The surface this binder covers on the DUF1799 domain-containing protein from uncultured Megasphaera sp. comprises a pair of strands, the glycine-rich loop between them and the face of a helix near the C-terminus. The binder is a nanobody, numbered sequentially along its chain rather than by an antibody scheme. All structures and outcomes here are computed predictions, untested by experiment.

Target sequence: MTDVWEWAVTKADYCQTCQDLGQDDDCASCEFHPPTLDRLNYTAYEVWARSQTQWRYSTIGGMGGSAPIPTGLDYAGVFAMAKSLDIDLAPGDVQKIQLLERYELKRIRELIDNAK

Starting binder, the first reference: QVQLQESGGGLVQAGGSLRLSCAASGTFRSILHMGWYRQAPGKEREFVAAIFYFGAIHYADSVKGRFTISRDNAKNTVYLQMNSLKPEDTAVYYCAVFGVTDSGSGLQLYWGQGTQVTVSS

Backbone model:
Amino acid sequence: MTDVWEWAVTKADYCQTCQDLGQDDDCASCEFHPPTLDRLNYTAYEVWARSQTQWRYSTIGGMGGSAPIPTGLDYAGVFAMAKSLDIDLAPGDVQKIQLLERYELKRIRELIDNAK
Amino acid sequence: QVQLQESGGGLVQAGGSLRLSCAASGTFRSILHMGWYRQAPGKEREFVAAIFYFGAIHYADSVKGRFTISRDNAKNTVYLQMNSLKPEDTAVYYCAVFGVTDSGSGLQLYWGQGTQVTVSS
């Protein structure tokens, strides 16, 4: 799921352009080759993408000043977003959103820890 | 060597709009977020808005609904659209990058020179 998200944001148009120009000899081995998003993940991914304003924040201090760091999603806000989109979130969809949340929080924590 | 260049400040009447831009140049290895801070005379610098690498956006409560942050990833440029400006928004606005440089020792805030925004009543 996270590899499809990264591909969609960074690489999706490149592969289509290459195919349109007839330069697709090695598309299967191309570094821009798309992963697939399993259709079971479509609902969770859509609500995730629409919930990027629903993070909670704390402040980290240091040389040069203080900066906001996300600490977790506000799930009341996530559910309100899903409701406004007329989407029924199943428990499995919520678990997938929590996986993406944990993934980003881990990346952020590693960046902070490696900087110290 | 890192440089942040702000533009777009100026004098505007209350209720007006301004758009700030900030271009980041130099060798950032990683950028956690880009954003804006402001400092009024005699006050401490305060957070205004930030946009994170994964698309999360955070605003200070005092500007939420009036200011909009955006980014052009290809240019390492961040924008702040400021609408419905009030005299209390008068400050020097600083672009900031929270990130790691190739030569840096860790995650730090990097600052621009600042641009003056003055809102007259």
């Amino acid at each position: 799921m996270t590899d499809v998200w990264e591909w969609a944001v960074t690489k999706a148009d490149y592969c289509q352009t290459c195919q349109d120009l007839g330069q697709d000899d090695d598309c299967a081995s191309c570094e821009f080759h798309p992963p697939t998003l399993d259709r079971l993940n479509y609902t969770a991914y859509e609500v995730w993408a629409r919930s990027q304003t629903q993070w909670r924040y704390s402040t980290i201090g240091g040389m040069g000043g203080s900066a906001p760091i996300p600490t977790g999603l506000d799930y009341a806000g996530v559910f309100a977003m899903a409701k406004s989109l007329d989407i029924d979130l199943a428990p499995g969809d919520v678990q997938k959103i929590q996986l993406l949340e944990r993934y980003e929080l881990k990346r952020i924590r590693e960046l902070i820890d490696n900087a110290k | 060597q890192v440089q942040l260049q702000e533009s777009g400040g100026g004098l505007v009447q209350a209720g007006g709009s301004l758009r700030l831009s900030c271009a980041a140049s130099g060798t950032f290895r990683s950028i956690l977020h880009m954003g804006w801070y402001r400092q009024a005379p005699g006050k401490e610098r305060e957070f205004v808005a930030a946009i994170f690498y994964f698309g999360a956006i955070h605003y200070a409560d005092s500007v939420k609904g009036r200011f909009t942050i955006s980014r052009d990833n290809a240019k390492n440029t961040v924008y702040l659209q400021m609408n419905s400006l009030k005299p209390e928004d008068t400050a020097v606005y600083y672009c900031a990058v929270f990130g790691v440089t190739d030569s840096g020792s860790g995650l730090q805030l990097y600052w621009g020179q600042g641009t003056q925004v003055t809102v007259s009543s």

Trial 1. Entry for the p.Phe54Val variant. Predicted verdict: equivalent binder. In CDR2, Phe54 lies against target Trp55, Pro70, Glu104 and Ile108. Valine keeps the last two and trades the others for Trp5 and Arg107. Binder Tyr53 loses its hydrogen bond to target Glu104, while binder Arg29 and Ser30 gain bonds to the target backbone, which may compensate. Phe54 stays.

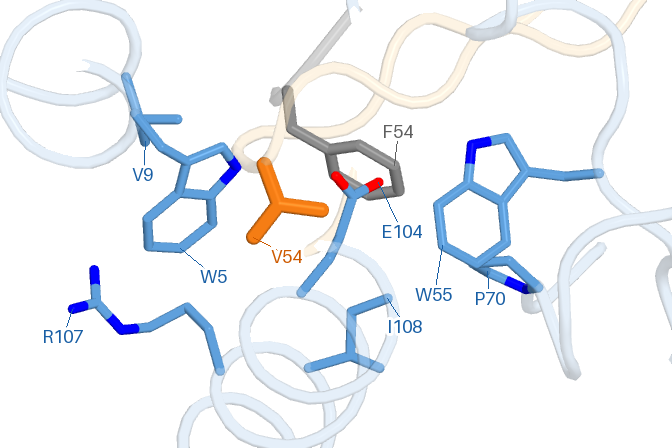
Binder p.Phe54Val near target Trp55, Glu104, Arg107 and Ile108, with the old side chain gray, the new one orange and target residues blue. In every panel, a dashed line is a polar contact in that particular model; the text goes by what most predictions agree on, which may be fewer bonds.

Trial 2. My guess from the model is that p.Phe54Asp greatly weakens binding. No reliable pose emerges. Aspartate would bring a negative charge to a largely nonpolar patch beside target Glu104, a likely mismatch.

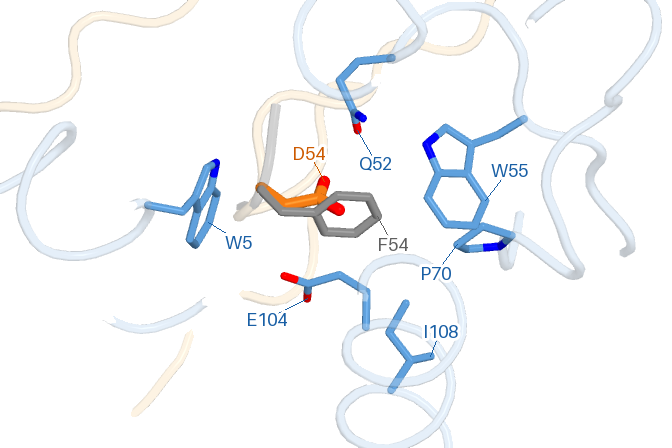
Binder p.Phe54Asp, laid onto the earlier pose, with target Trp55, Pro70, Glu104 and Ile108.

Trial 3. p.Phe52Trp — predicted call: far worse. Phe52, also in CDR2, rests on target Tyr57, Pro68 and Pro70. With tryptophan the binder has no dependable placement, perhaps because the double ring is too bulky here.

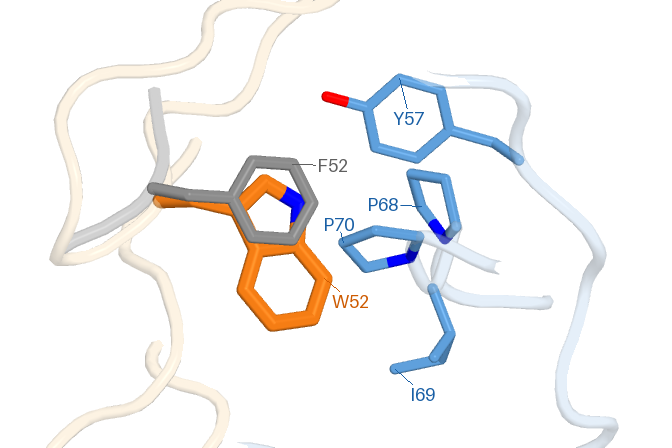
Binder p.Phe52Trp with target Tyr57, Pro68, Ile69 and Pro70.

Trial 4. Entry for p.Phe52Tyr. Predicted verdict: improved binder. The ring still meets target Tyr57 and Pro70, and the packing against Pro68 gives way to a hydrogen bond with its backbone. Tyrosine seems to preserve the fit while adding a polar anchor, although binder Tyr37 loses its bond to the backbone of target Ser66. This variant becomes the reference.

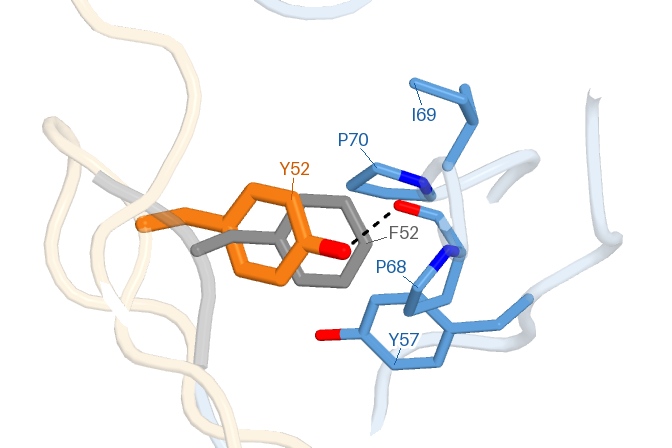
Binder p.Phe52Tyr with target Tyr57, Pro68, Ile69 and Pro70.

Trial 5. I expect p.Phe54Asn to weaken binding sharply. The model cannot settle on a complex. Asparagine is neutral, so charge alone does not account for the losses at this position; a small polar group probably covers target Trp55 and Ile108 poorly.

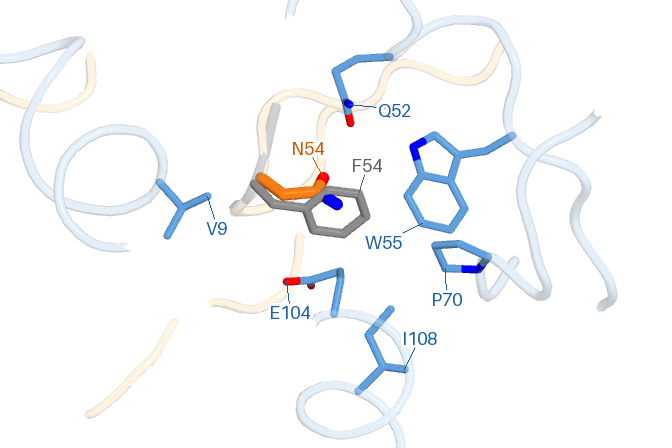
Binder p.Phe54Asn, laid onto the earlier pose, with target Trp55, Pro70, Glu104 and Ile108.

Trial 6. p.Ser105Glu — predicted call: no real difference. This CDR3 position only grazes target Ala115, before and after, so the new charge apparently finds nothing to engage.

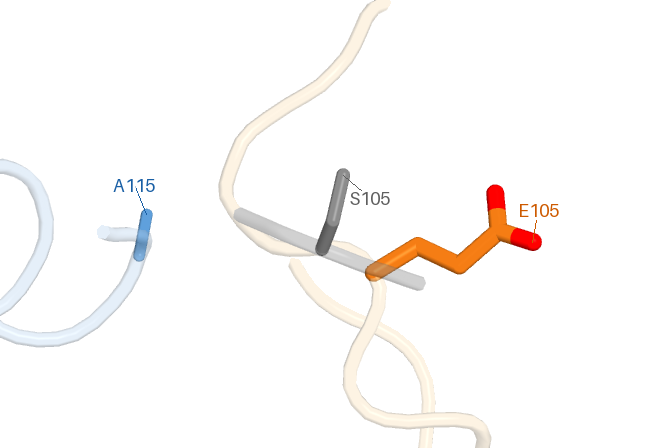
Binder p.Ser105Glu with target Ala115.

Trial 7. Entry for p.Ser105Thr. Predicted verdict: equivalent binder. The extra methyl group leaves the same glancing contact with target Ala115, and serine stays.

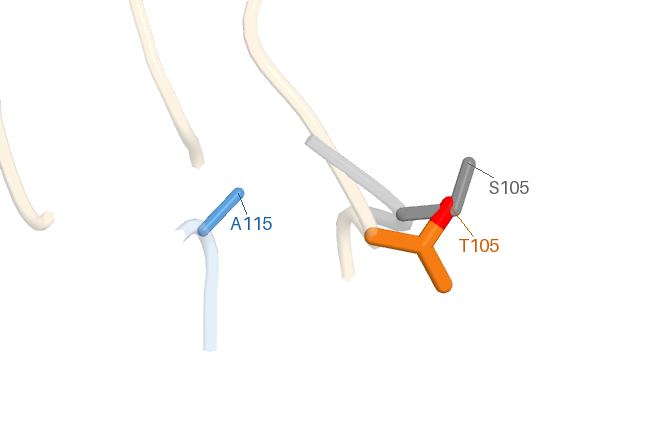
Binder p.Ser105Thr with target Ala115.

Trial 8. My guess from the model is that p.Leu109Arg severely weakens binding. Leu109 in CDR3 lies along target Gly64, Gly65, Ser66 and Ala67, and arginine yields no trustworthy pose. That stretch offers close backbone contact but no acidic partner for a long, charged side chain, which may explain the loss.

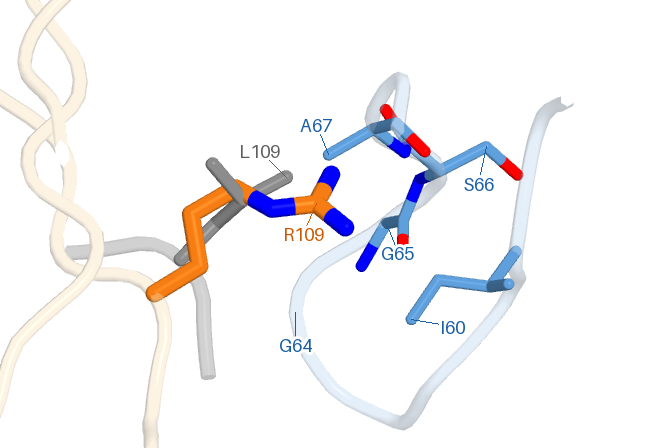
Binder p.Leu109Arg, laid onto the earlier pose, with target Ile60, Gly64, Gly65, Ser66 and Ala67.

Trial 9. p.Phe54Leu — predicted call: far worse. Again there is no convincing pose. Since valine is tolerated and leucine is not, nonpolar character is evidently insufficient. Shape may matter, but the contacts do not explain the difference.

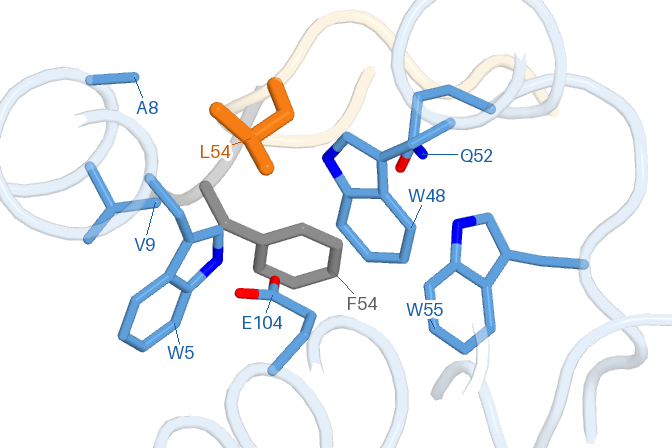
Binder p.Phe54Leu with target Trp5, Trp48, Gln52, Trp55 and Glu104.

Trial 10. Entry for p.Ser105Ile. Predicted verdict: equivalent binder. A faint touch on target Ala115 becomes an equally faint one on Met63, seemingly too little for a hydrophobic side chain to help. The reference stands.

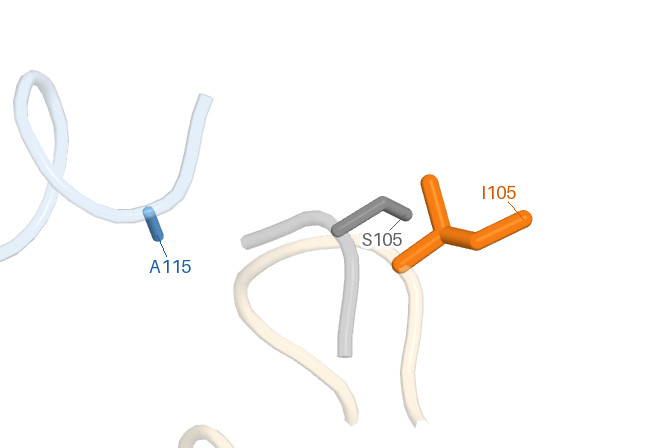
Binder p.Ser105Ile with target Ala115.

Trial 11. I expect p.His33Phe to strengthen binding. In CDR1, histidine contacts target Pro68, whereas phenylalanine covers both Ala67 and Pro68; the larger, less polar ring plausibly suits these nonpolar residues. Binder Tyr37 regains its backbone bond to target Ser66, and binder Phe98 and Leu107 reach target Met63. Binder Phe54 lets go of target Pro70, and binder Leu109 of target Ala67. The new reference carries both Phe33 and Tyr52.

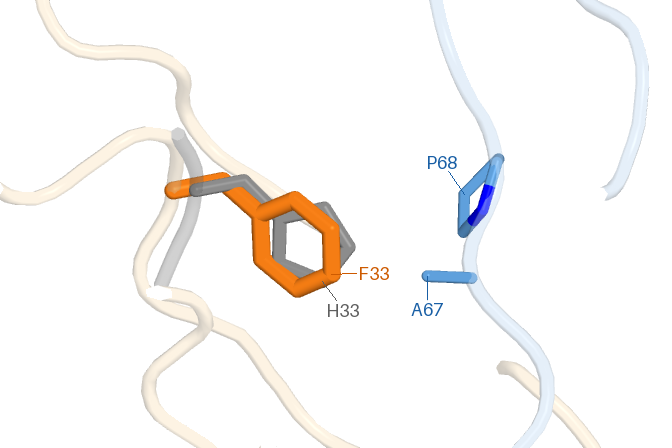
Binder p.His33Phe with target Ala67 and Pro68.

Trial 12. p.Leu109Pro — predicted call: worse. In the current reference, Leu109 forms a backbone-to-backbone hydrogen bond with target Met63 and lies against Gly64 and Gly65. Proline touches Met63 and Gly64 but lacks that bond, possibly because it has no amide hydrogen and constrains the chain. Binder Trp111 also loses its bond to target Gly64, and binder Phe98 and Gln108 lose packing on target Ile60 and Met63, respectively.

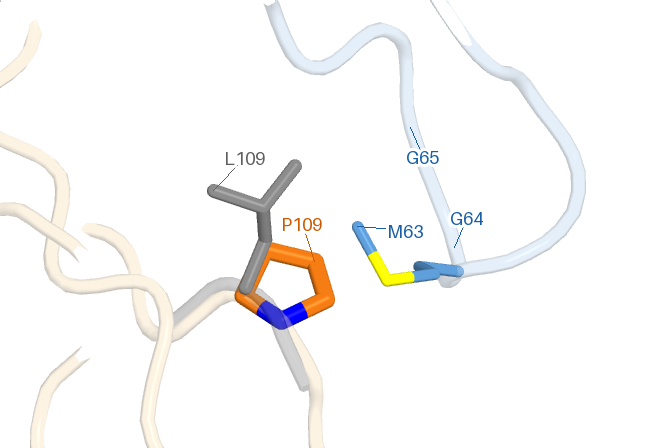
Binder p.Leu109Pro with target Met63, Gly64 and Gly65, the old binder laid onto the new pose.

Trial 13. Entry for p.Ser105Ile, now on the Phe33 background. Predicted verdict: equivalent binder. Serine brushes target Asn114 and isoleucine brushes Ala115. Binder Leu107 loses contact with target Leu111 at no evident cost, and serine is retained.

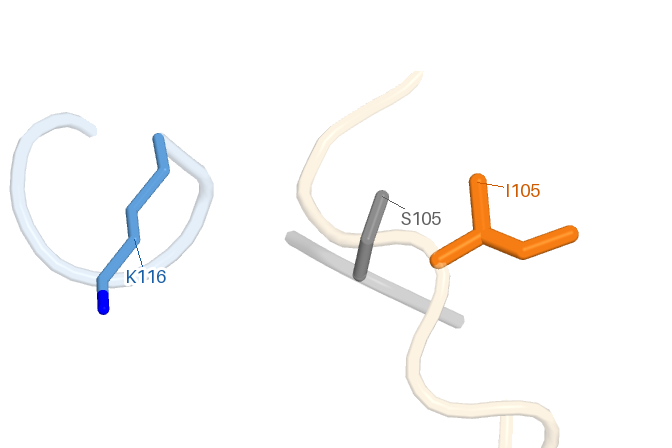
Binder p.Ser105Ile with target Lys116.

Trial 14. My guess from the model is that p.Leu109Thr weakens binding. Threonine holds no lasting contact with the target, giving up both the Met63 backbone bond and the packing on Gly64 and Gly65. It has an amide hydrogen, so leucine's size and shape probably help seat this segment. New contacts from binder Phe54 to target Trp5 and Pro70 do not make up the loss.

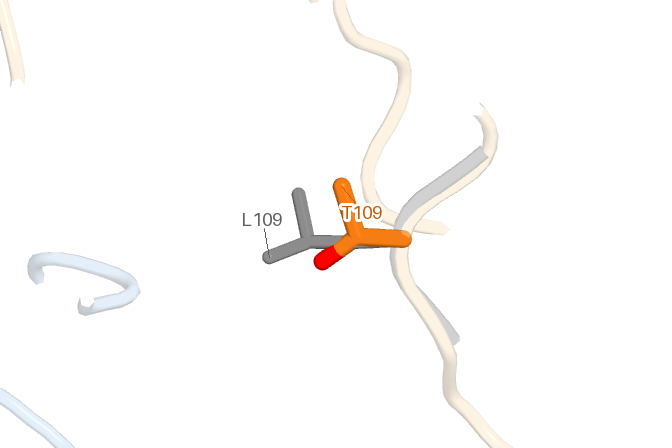
Binder p.Leu109Thr, the old binder laid onto the new pose, with no target residue close enough to draw.

Trial 15. p.Phe98Tyr — predicted call: worse. Phe98 in CDR3 sits among target Ile60, Met63, Ala67 and Ile69. Tyrosine keeps only the last two, and binder Leu107 also leaves target Met63. Unlike at binder position 52, the added hydroxyl gains no hydrogen bond to the target and presumably disturbs a nonpolar cluster.

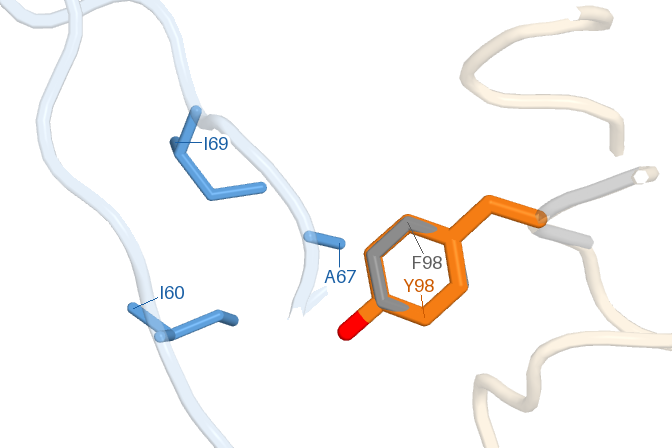
Binder p.Phe98Tyr with target Ile60, Ala67 and Ile69, the old binder laid onto the new pose.

Trial 16. Entry for p.Ser30Asn. Predicted verdict: equivalent binder. In CDR1, asparagine rests against target Leu111, which serine only skims, but binder Tyr53 loses its packing on target Arg107. The two changes may cancel, and the reference stands.

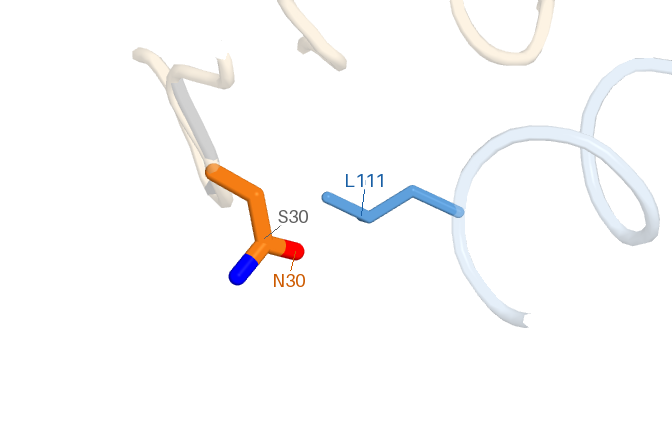
Binder p.Ser30Asn with target Leu111.

The best design overall carries p.Phe52Tyr and p.His33Phe. It is predicted to be a far better binder than the start, with a confidently modelled interface.

Final binder: QVQLQESGGGLVQAGGSLRLSCAASGTFRSILFMGWYRQAPGKEREFVAAIYYFGAIHYADSVKGRFTISRDNAKNTVYLQMNSLKPEDTAVYYCAVFGVTDSGSGLQLYWGQGTQVTVSS

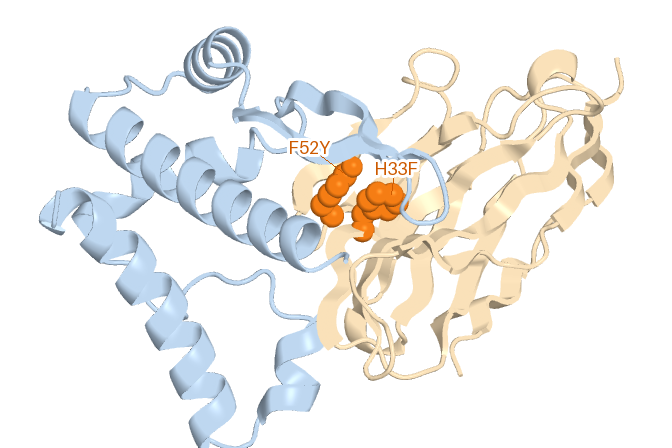
The final complex, with the target pale blue, the binder pale orange and the side chains that differ from the start as orange spheres.

For this target, the predictions favor aromatic coverage of the strands together with hydrogen bonds to exposed backbone. Binder position 33 favors phenylalanine over target Ala67 and Pro68. Position 52 favors tyrosine, which can bond to the target Pro68 backbone, and rejects tryptophan. Position 98 favors phenylalanine, without a hydroxyl, among target Ile60, Met63, Ala67 and Ile69.

Between strand and helix, binder Phe54 covers target Trp55, Glu104 and Ile108; valine is an equivalent option on the starting background, while aspartate, asparagine and leucine are best avoided. Along the target's glycine-rich loop, the predictions favor binder Leu109 over arginine, proline or threonine. Binder Tyr37, Tyr53 and Trp111 supply further hydrogen bonds, and Leu32 and Leu107 cover the target helix, though none of these is varied here. Binder positions 30 and 105 appear peripheral, tolerating the substitutions tried without predicted gain.